# Nanobody design against biotin attachment protein

Target, biotin attachment protein: MAEYTVVLPQYGMGMQDGEIVRWLKQPGDVVNEGDTLVEVEAAKTTVEVPSPVSGTLTRIVAEVGETIDVRAPIAIIETA

Starting nanobody, numbered sequentially along the chain: QVQLVESGGGLVQPGGSLRLSCAASGFTSLIEVIAWFRQAPGKEREGVSWLNIEGGRATYVDSVKDRFTISRHNANNTVYLQMNMLKPEDTAIYYCAAALPDENSGGYIIFSYWGQGTQVTVSS

Computed backbone of the complex, before any changes:
């Protein structure tokens, strides 16, 4: 079992942060690589953050309404 | 390439405080994130706090939020975990871990360097 620390990816040159708009997955959900985990607002645009791996989303560490720096943790996914 | 040594663990009563230290050496300028993980007996190791070196952003899991504080002293390459209002469920071996940038992992962090751990026991 491996633990992946999911981070806010940088989607554009100059992006420094994004605001968590809503989570589409909850702790306990099985996710596949590419599934949208969360919607984030950056530079007045809503972007979808995909799961980087397949596994179980076990924790959310970035709550709706928080502004999160690029490369900062947002969720934990564990693989079997 | 990077060596991590934890210290500061011990036995403390519920409600007490401890300050853990993680001394980093080697190619420390390459570190992107320092994190604290813990492993209680019979449980999987879990991350509890992360510090992004650039920008200084601290992140915590809910169970330790407002009780634990991660910080860094740049002059001596030491990261601290201040643990207040300790509870019996905080009993674990605490590990310091470091991640370097990886161009193929834009959506997640890989922790490649680990300390040996320091025991924290919260018991009356």
């Amino acid at each position: 079992m491996a633990e992946y620390t999911v981070v806010l990816p940088q989607y554009g040159m100059g992006m420094q942060d994004g605001e968590i708009v809503r989570w589409l997955k909850q702790p306990g959900d099985v996710v596949n690589e590419g599934d949208t985990l969360v919607e984030v607002e950056a530079a007045k645009t809503t972007v979808e953050v995909p799961s980087p791996v397949s596994g179980t989303l076990t924790r959310i560490v970035a709550e709706v309404g928080e502004t999160i720096d690029v490369r900062a943790p947002i969720a934990i996914i564990e693989t079997a | 390439q990077v060596q991590l040594v934890e210290s500061g663990g011990g036995l403390v009563q519920p409600g007490g405080s401890l300050r853990l230290s993680c001394a980093a050496s080697g190619f420390t300028s390459l570190i992107e994130v320092i994190a604290w993980f813990r492993q209680a007996p019979g449980k999987e190791r879990e991350g509890v706090s992360w510090l992004n070196i650039e920008g200084g952003r601290a992140t915590y899991v809910d169970s330790v939020k407002d009780r634990f504080t991660i910080s860094r002293h740049n002059a001596n390459n030491t990261v601290y975990l201040q643990m207040n209002m300790l509870k019996p469920e905080d009993t674990a071996i605490y590990y310091c871990a470091a991640a370097l940038p990886d161009e193929n992992s834009g959506g997640y962090i890989i922790f490649s360097y680990w300390g040996q751990g320091t025991q924290v026991t919260v018991s009356s």

All structures here, and every gain, loss or lack of change in binding, are computed rather than measured.

## CDR3 and CDR2 around target Arg71

The first variant, S105N/G107V/F111W, is predicted to bind much more weakly than the starting nanobody. In CDR3, Val107 keeps glycine's backbone hydrogen bond to target Val7 and adds contact with target Pro9 and Pro52. However, Asn105 loses the backbone hydrogen bond that Ser105 makes to target Arg71, and binder Arg57 loses its salt bridge to target Asp69. Trp111, like the original phenylalanine, only grazes target Thr5. The polar losses may outweigh the added packing, and the starting sequence remains the working design.

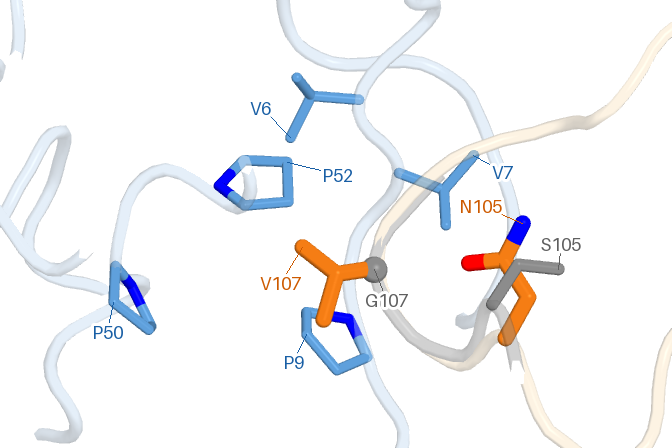
G107V and S105N near target Val7, Pro9 and Pro52, with old side chains in gray, new ones in orange and target residues in blue. These views use one predicted model apiece and draw its polar contacts as dashes; only those that persist from model to model count as bonds in the text.

N52Y/R57K/Y108R underperforms badly in silico. In the working design, Asn52 of CDR2 hydrogen-bonds to the backbone of target Arg71, Arg57 pairs with target Glu66 and Asp69, and Tyr108 lies against target Tyr4 and Pro52. The variant cannot be placed reliably on the target, so it is unclear which of these interactions matters most.

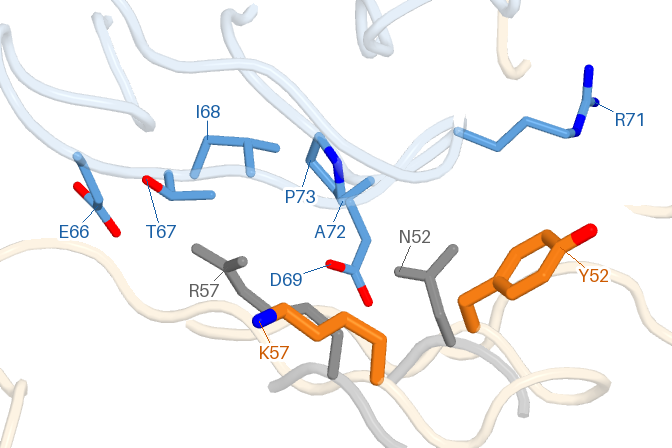
R57K and N52Y beside target Glu66, Asp69 and Arg71.

G106E/G107Y is predicted to strengthen binding. Both CDR3 positions keep their backbone hydrogen bonds, 106 to target Arg71 and 107 to target Val7, while the new tyrosine reaches target Pro9, Pro50 and Pro52. Aromatic rings stack well against prolines, so covering this patch is a likely source of the gain, although Glu106 may contribute too. Both mutations enter the working design.

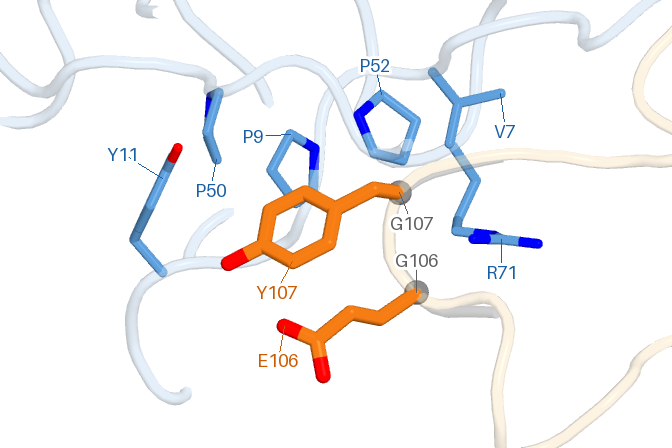
G107Y and G106E with target Val7, Pro9, Pro50, Pro52 and Arg71.

## The target's Tyr4 to Val7 strand and its surroundings

With I109W/I110L, predicted binding is sharply reduced. Binder Trp109 retains isoleucine's contacts with target Thr5 and Val7 and extends to target Arg71 and Pro73, while Leu110 sits more fully against target Tyr4. Elsewhere, Arg57 loses its bonds to target Glu66 and Thr67, Trp50 leaves target Ile76, and Asp62 approaches the like-charged target Glu66. The bulky indole may gain its own contacts by displacing CDR2.

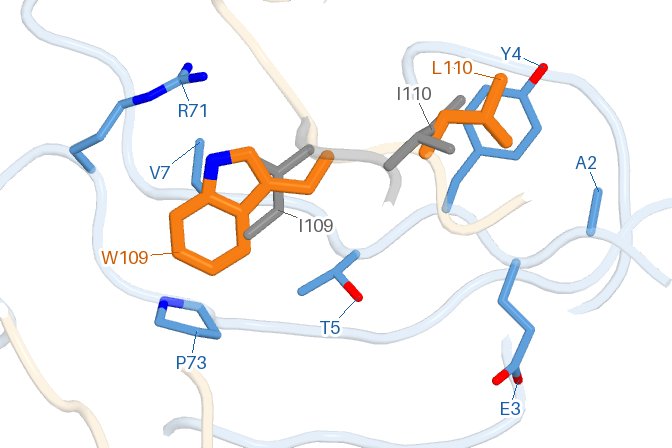
I109W and I110L near target Tyr4, Thr5, Val7, Arg71 and Pro73.

R57N/Y107Q/Y108E is predicted to weaken binding greatly. It removes the positive charge facing target Glu66 and Asp69, along with the rings covering the target's prolines and Tyr4. No dependable bound arrangement emerges, but losing charge pairing and aromatic packing together is a plausible cause.

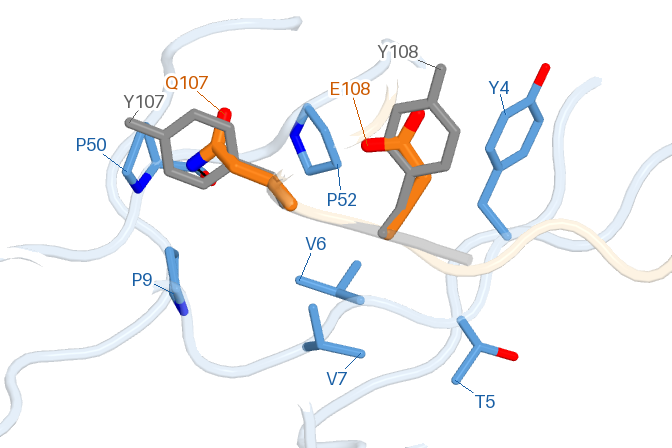
Y107Q and Y108E beside target Tyr4, Pro9, Pro50 and Pro52.

The CDR2 variant N52D/R57V is also predicted to bind far more weakly. Its placement is uncertain, so only the old contacts offer clues. Valine cannot replace Arg57's salt bridges, and Asp52 puts a negative charge where a neutral amide bonds to the backbone of target Arg71. Both changes probably suit this acidic part of the target poorly.

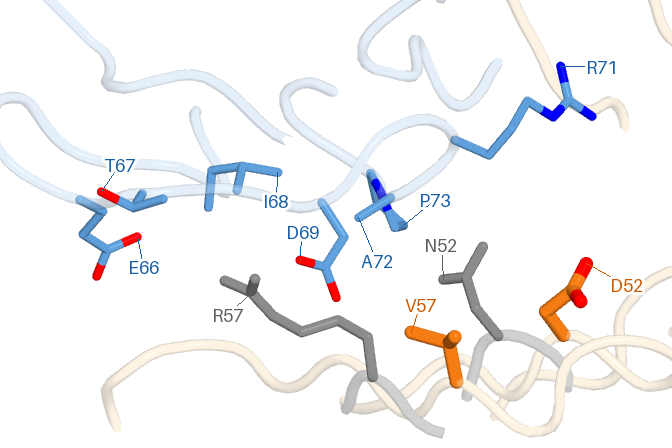
R57V and N52D near target Glu66, Asp69 and Arg71.

Y108F/I109M/F111L underperforms the working design in silico. Binder Phe108 still meets target Tyr4 and Pro52, and Met109 keeps the strand contacts while adding target Pro73. Leu111 gives up a marginal contact with target Thr5, and Arg57 loses its salt bridge to target Glu66. A longer residue at 109 may shift the fit, though these contacts do not single out a cause.

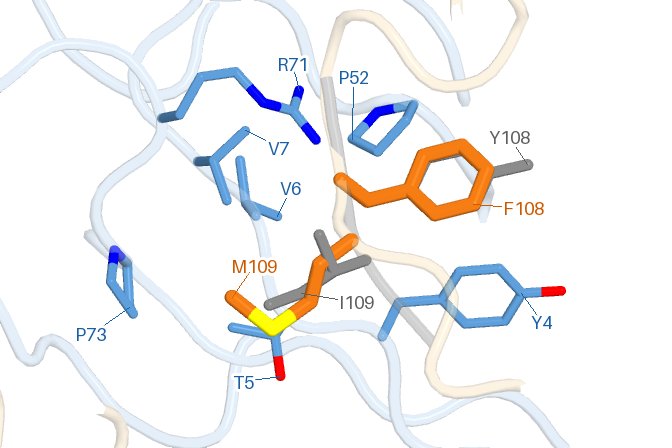
Y108F and I109M with target Tyr4, Thr5, Val7, Pro52 and Pro73.

For S29D/A99S/I109L, predicted binding is improved. Binder positions 29 and 99 make no lasting target contact before or after, and Leu109 reproduces isoleucine's backbone bond to target Thr5 and its packing against target Thr5 and Val7.

The differences appear elsewhere. In the framework, Gly47 gains a backbone hydrogen bond to target Arg59, and Lys65 takes over from Arg57 as the partner of target Glu66. Meanwhile Trp50 loses target Ile76 and Thr59 loses target Val61. The nanobody may be settling a little differently, but no single mutation can be credited. All three join the working design.

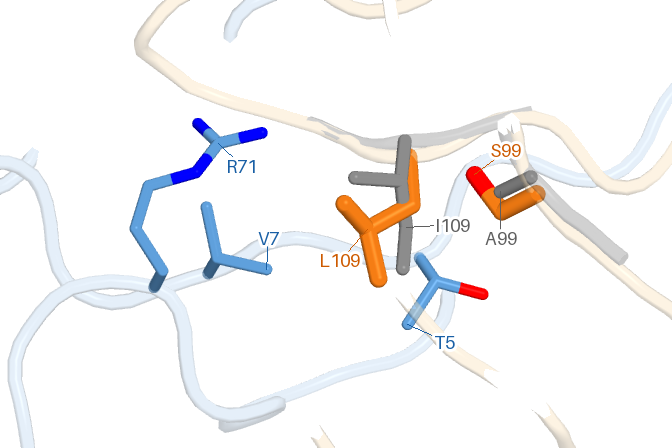
I109L and A99S, shown with target Thr5, Val7 and Arg71.

Y107P/Y108Q is predicted to weaken binding substantially. Binder Pro107 preserves the backbone bond to target Val7 and touches target Pro9 and Pro52, but no longer reaches target Pro50. Gln108 keeps tyrosine's neighbors while offering them less nonpolar surface. Thinner coverage of the prolines may explain the drop, together with the loss of the framework bonds to target Arg59 and Glu66.

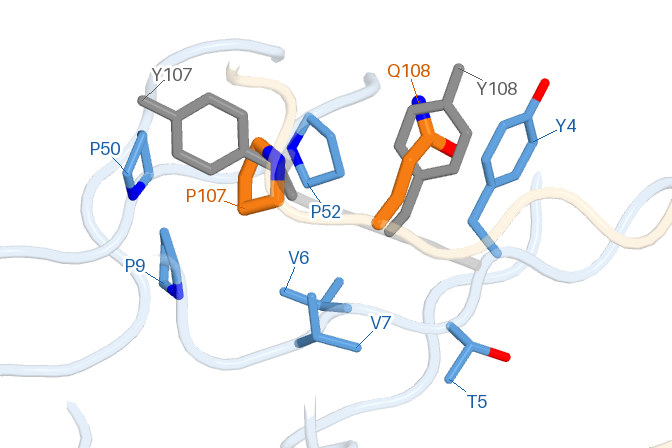
Y107P and Y108Q near target Tyr4, Val7, Pro9, Pro50 and Pro52.

E106D/F111Q underperforms by a wide margin in silico. In the working design, Glu106 bonds to target Arg71 through its backbone and Phe111 only brushes target Thr5. Those contacts do not explain so large an effect, and the variant yields no trustworthy complex to inspect.

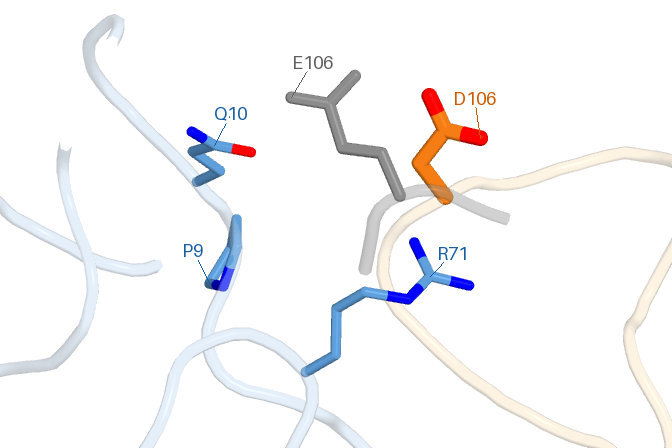
E106D beside target Pro9, Gln10 and Arg71.

## CDR1 and the neighboring loops

E32Q/I110F is predicted to bind much more weakly. Binder Phe110 keeps the contact with target Tyr4 and adds target Ala2, but neutral Gln32 loses the CDR1 salt bridge to target Arg71. The hydrogen bonds from Asn52 to target Arg71 and from Gly47 to target Arg59 also disappear. A looser hold on Arg71 seems to cost more than the extra packing returns.

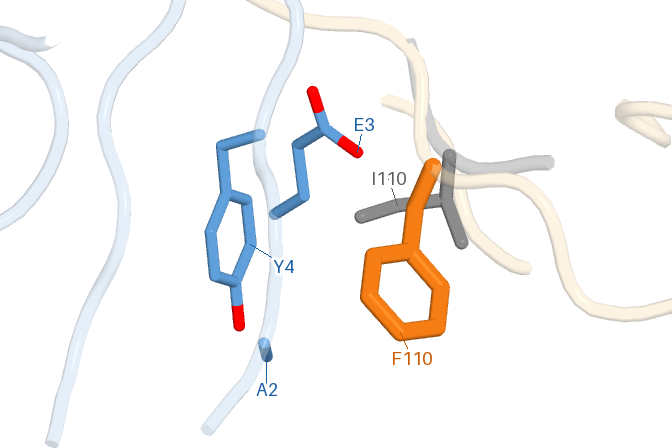
I110F next to target Ala2, Glu3 and Tyr4.

With I34M/A58P/S99A, predicted binding is reduced. None of these binder positions steadily touches the target in either design, and Arg57 actually gains interactions, including a salt bridge to target Asp17. The contacts leave the result unexplained, although an effect on loop shape is possible.

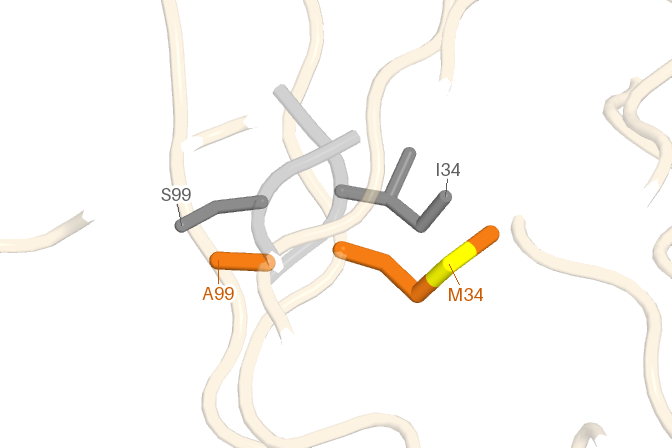
I34M and S99A, with no target residue near enough to be drawn.

E106P/L109I leaves predicted binding essentially unchanged. Binder Pro106 maintains the backbone bond to target Arg71, and Ile109 meets target Thr5 and Val7 just as leucine does. Unless the two effects cancel, the glutamate's charge is dispensable and either branched side chain fits at 109. The working design keeps Glu106 and Leu109.

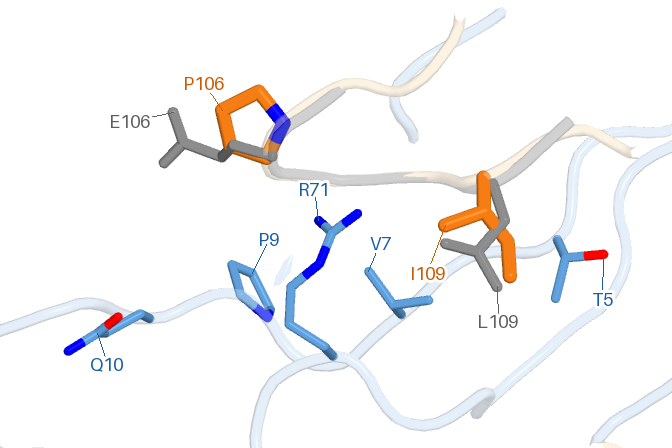
L109I and E106P with target Thr5, Val7, Pro9 and Arg71.

## The CDR2 face and the CDR3 aromatics

N52E/R57F/S105Q is predicted to weaken binding severely. Binder Glu52 gives up asparagine's hydrogen bond to target Arg71 and sits near the negative charge of target Asp69. Phe57 rests against target Ile68, Asp69 and Ala72 but cannot form the salt bridge. Since Gln105 keeps its backbone bond to target Arg71, charge mismatch in CDR2 is the likelier explanation.

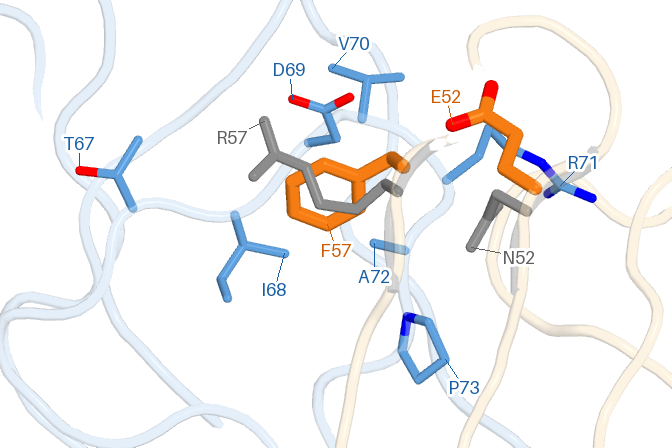
R57F and N52E near target Ile68, Asp69, Arg71 and Ala72.

E32Q/W50L strongly underperforms in silico. It neutralizes the binder's salt-bridge partner for target Arg71 and shrinks the residue covering target Val61 and Pro73. The bound orientation is too uncertain to interpret, but the result agrees with the earlier variant containing E32Q.

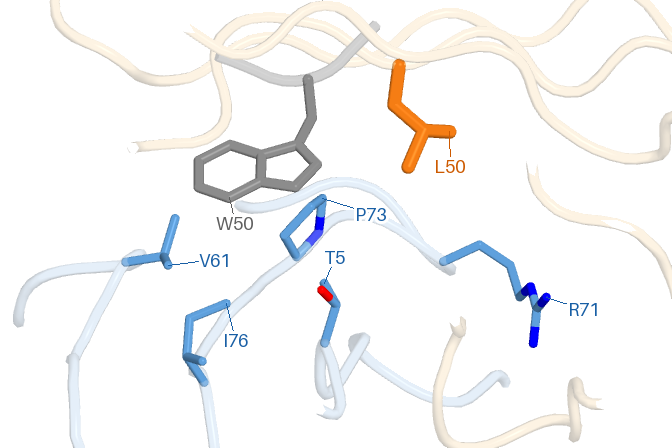
W50L among target Thr5, Val61, Pro73 and Ile76.

For T59V/Y107S, predicted binding is greatly reduced. Binder Val59 touches target Pro73 as threonine does. Ser107 keeps the backbone bond to target Val7 and contact with target Pro52, but leaves target Pro9 and Pro50 uncovered. Asn52 also loses its hydrogen bond to target Arg71, and Asp62 nears target Glu66. This again suggests that position 107 contributes through its side chain as well as its backbone.

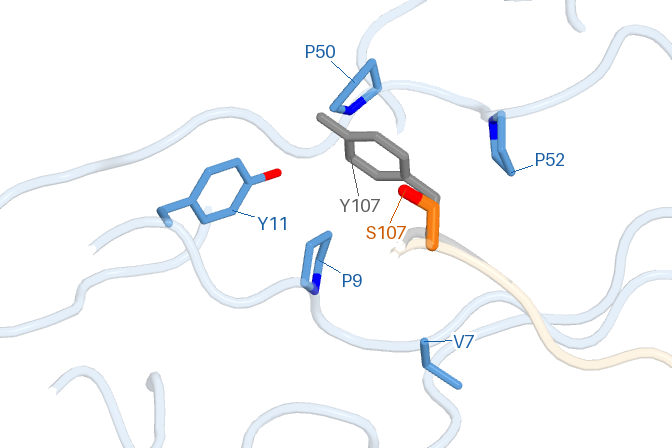
Y107S beside target Val7, Pro9, Pro50 and Pro52.

W50F/S105W/Y107F is predicted to bind more weakly. Binder Phe107 spans the same prolines as tyrosine, and Trp105 retains the backbone bond to target Arg71. Phe50 stays on target Pro73 but exchanges target Val61 for Thr5 and Ile76. Gly47 switches from target Arg59 back to Glu3, and Arg57 replaces Lys65 opposite target Glu66. This return toward the starting arrangement may account for the decline.

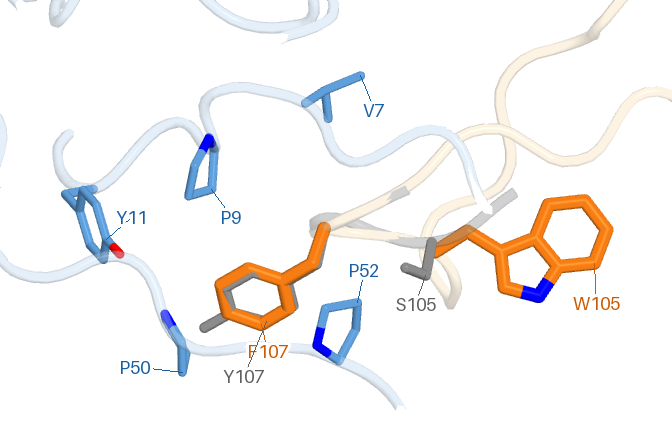
Y107F and S105W near target Pro9, Tyr11, Pro50 and Pro52.

Y108Q/I110M/F111W underperforms heavily in silico. Binder Gln108 and Met110 keep their predecessors' target neighbors, Trp111 gains a hydrogen bond to target Thr5, and more packing appears elsewhere, so the contacts give no clear cause. Losing the ring at 108 or disturbing a structural role of Phe111 would each fit the other variants at those positions.

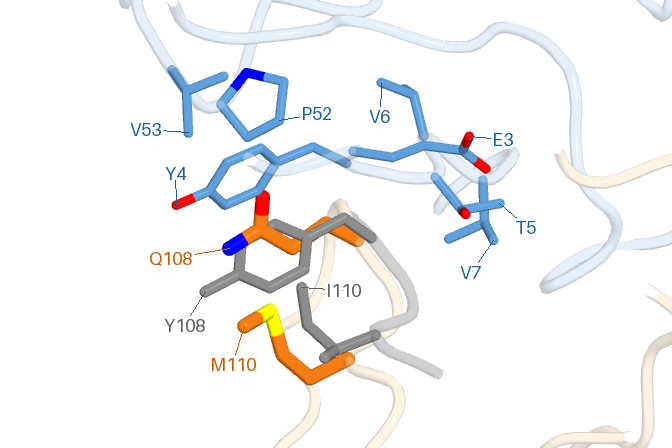
Y108Q and I110M with target Tyr4, Thr5 and Pro52.

## The whole interface

The best design overall carries S29D/A99S/G106E/G107Y/I109L and is predicted to bind far more tightly than the starting nanobody, with a confidently modelled interface.

Final sequence: QVQLVESGGGLVQPGGSLRLSCAASGFTDLIEVIAWFRQAPGKEREGVSWLNIEGGRATYVDSVKDRFTISRHNANNTVYLQMNMLKPEDTAIYYCAASLPDENSEYYLIFSYWGQGTQVTVSS

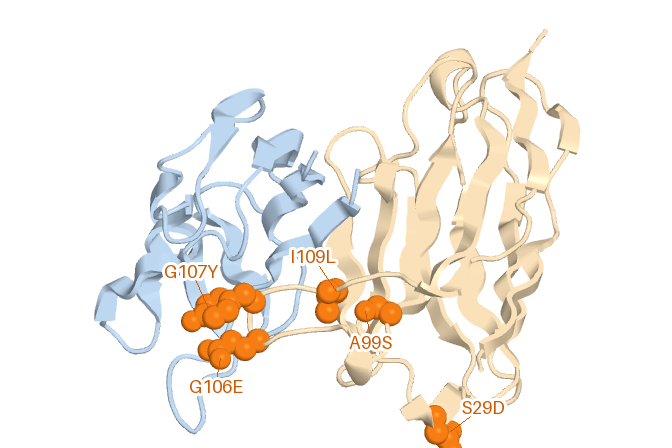
The final complex, with the target in pale blue, the binder in pale orange and side chains that differ from the start as orange spheres.

The predictions favor a CDR3 that pairs with the target's strand, bonding through the backbone of positions 107 and 109 to target Val7 and Thr5. They favor tyrosine at 107 across target Pro9, Pro50 and Pro52, another tyrosine at 108 against target Tyr4 and Pro52, and leucine or isoleucine at 109. Position 106 appears more permissive, accepting glutamate or proline.

Around target Arg71, the preferred arrangement combines a negative Glu32, a neutral hydrogen-bonding Asn52 and the backbones of binder residues 105 and 106. Positive Arg57 and Lys65 complement target Asp69 and Glu66, the large ring of Trp50 covers target Val61 and Pro73, and framework Glu46 and Gly47 hold target Arg59.

The predictions disfavor neutralizing position 32, placing an acid at 52, replacing Arg57, shrinking Trp50, removing the rings at 107 or 108, and putting methionine or tryptophan at 109. Every variant that replaces Ile110 or Phe111 also underperforms in silico, even when it adds contacts. Because all these mutations come in combinations, the patterns that recur across variants are a firmer guide than any one substitution.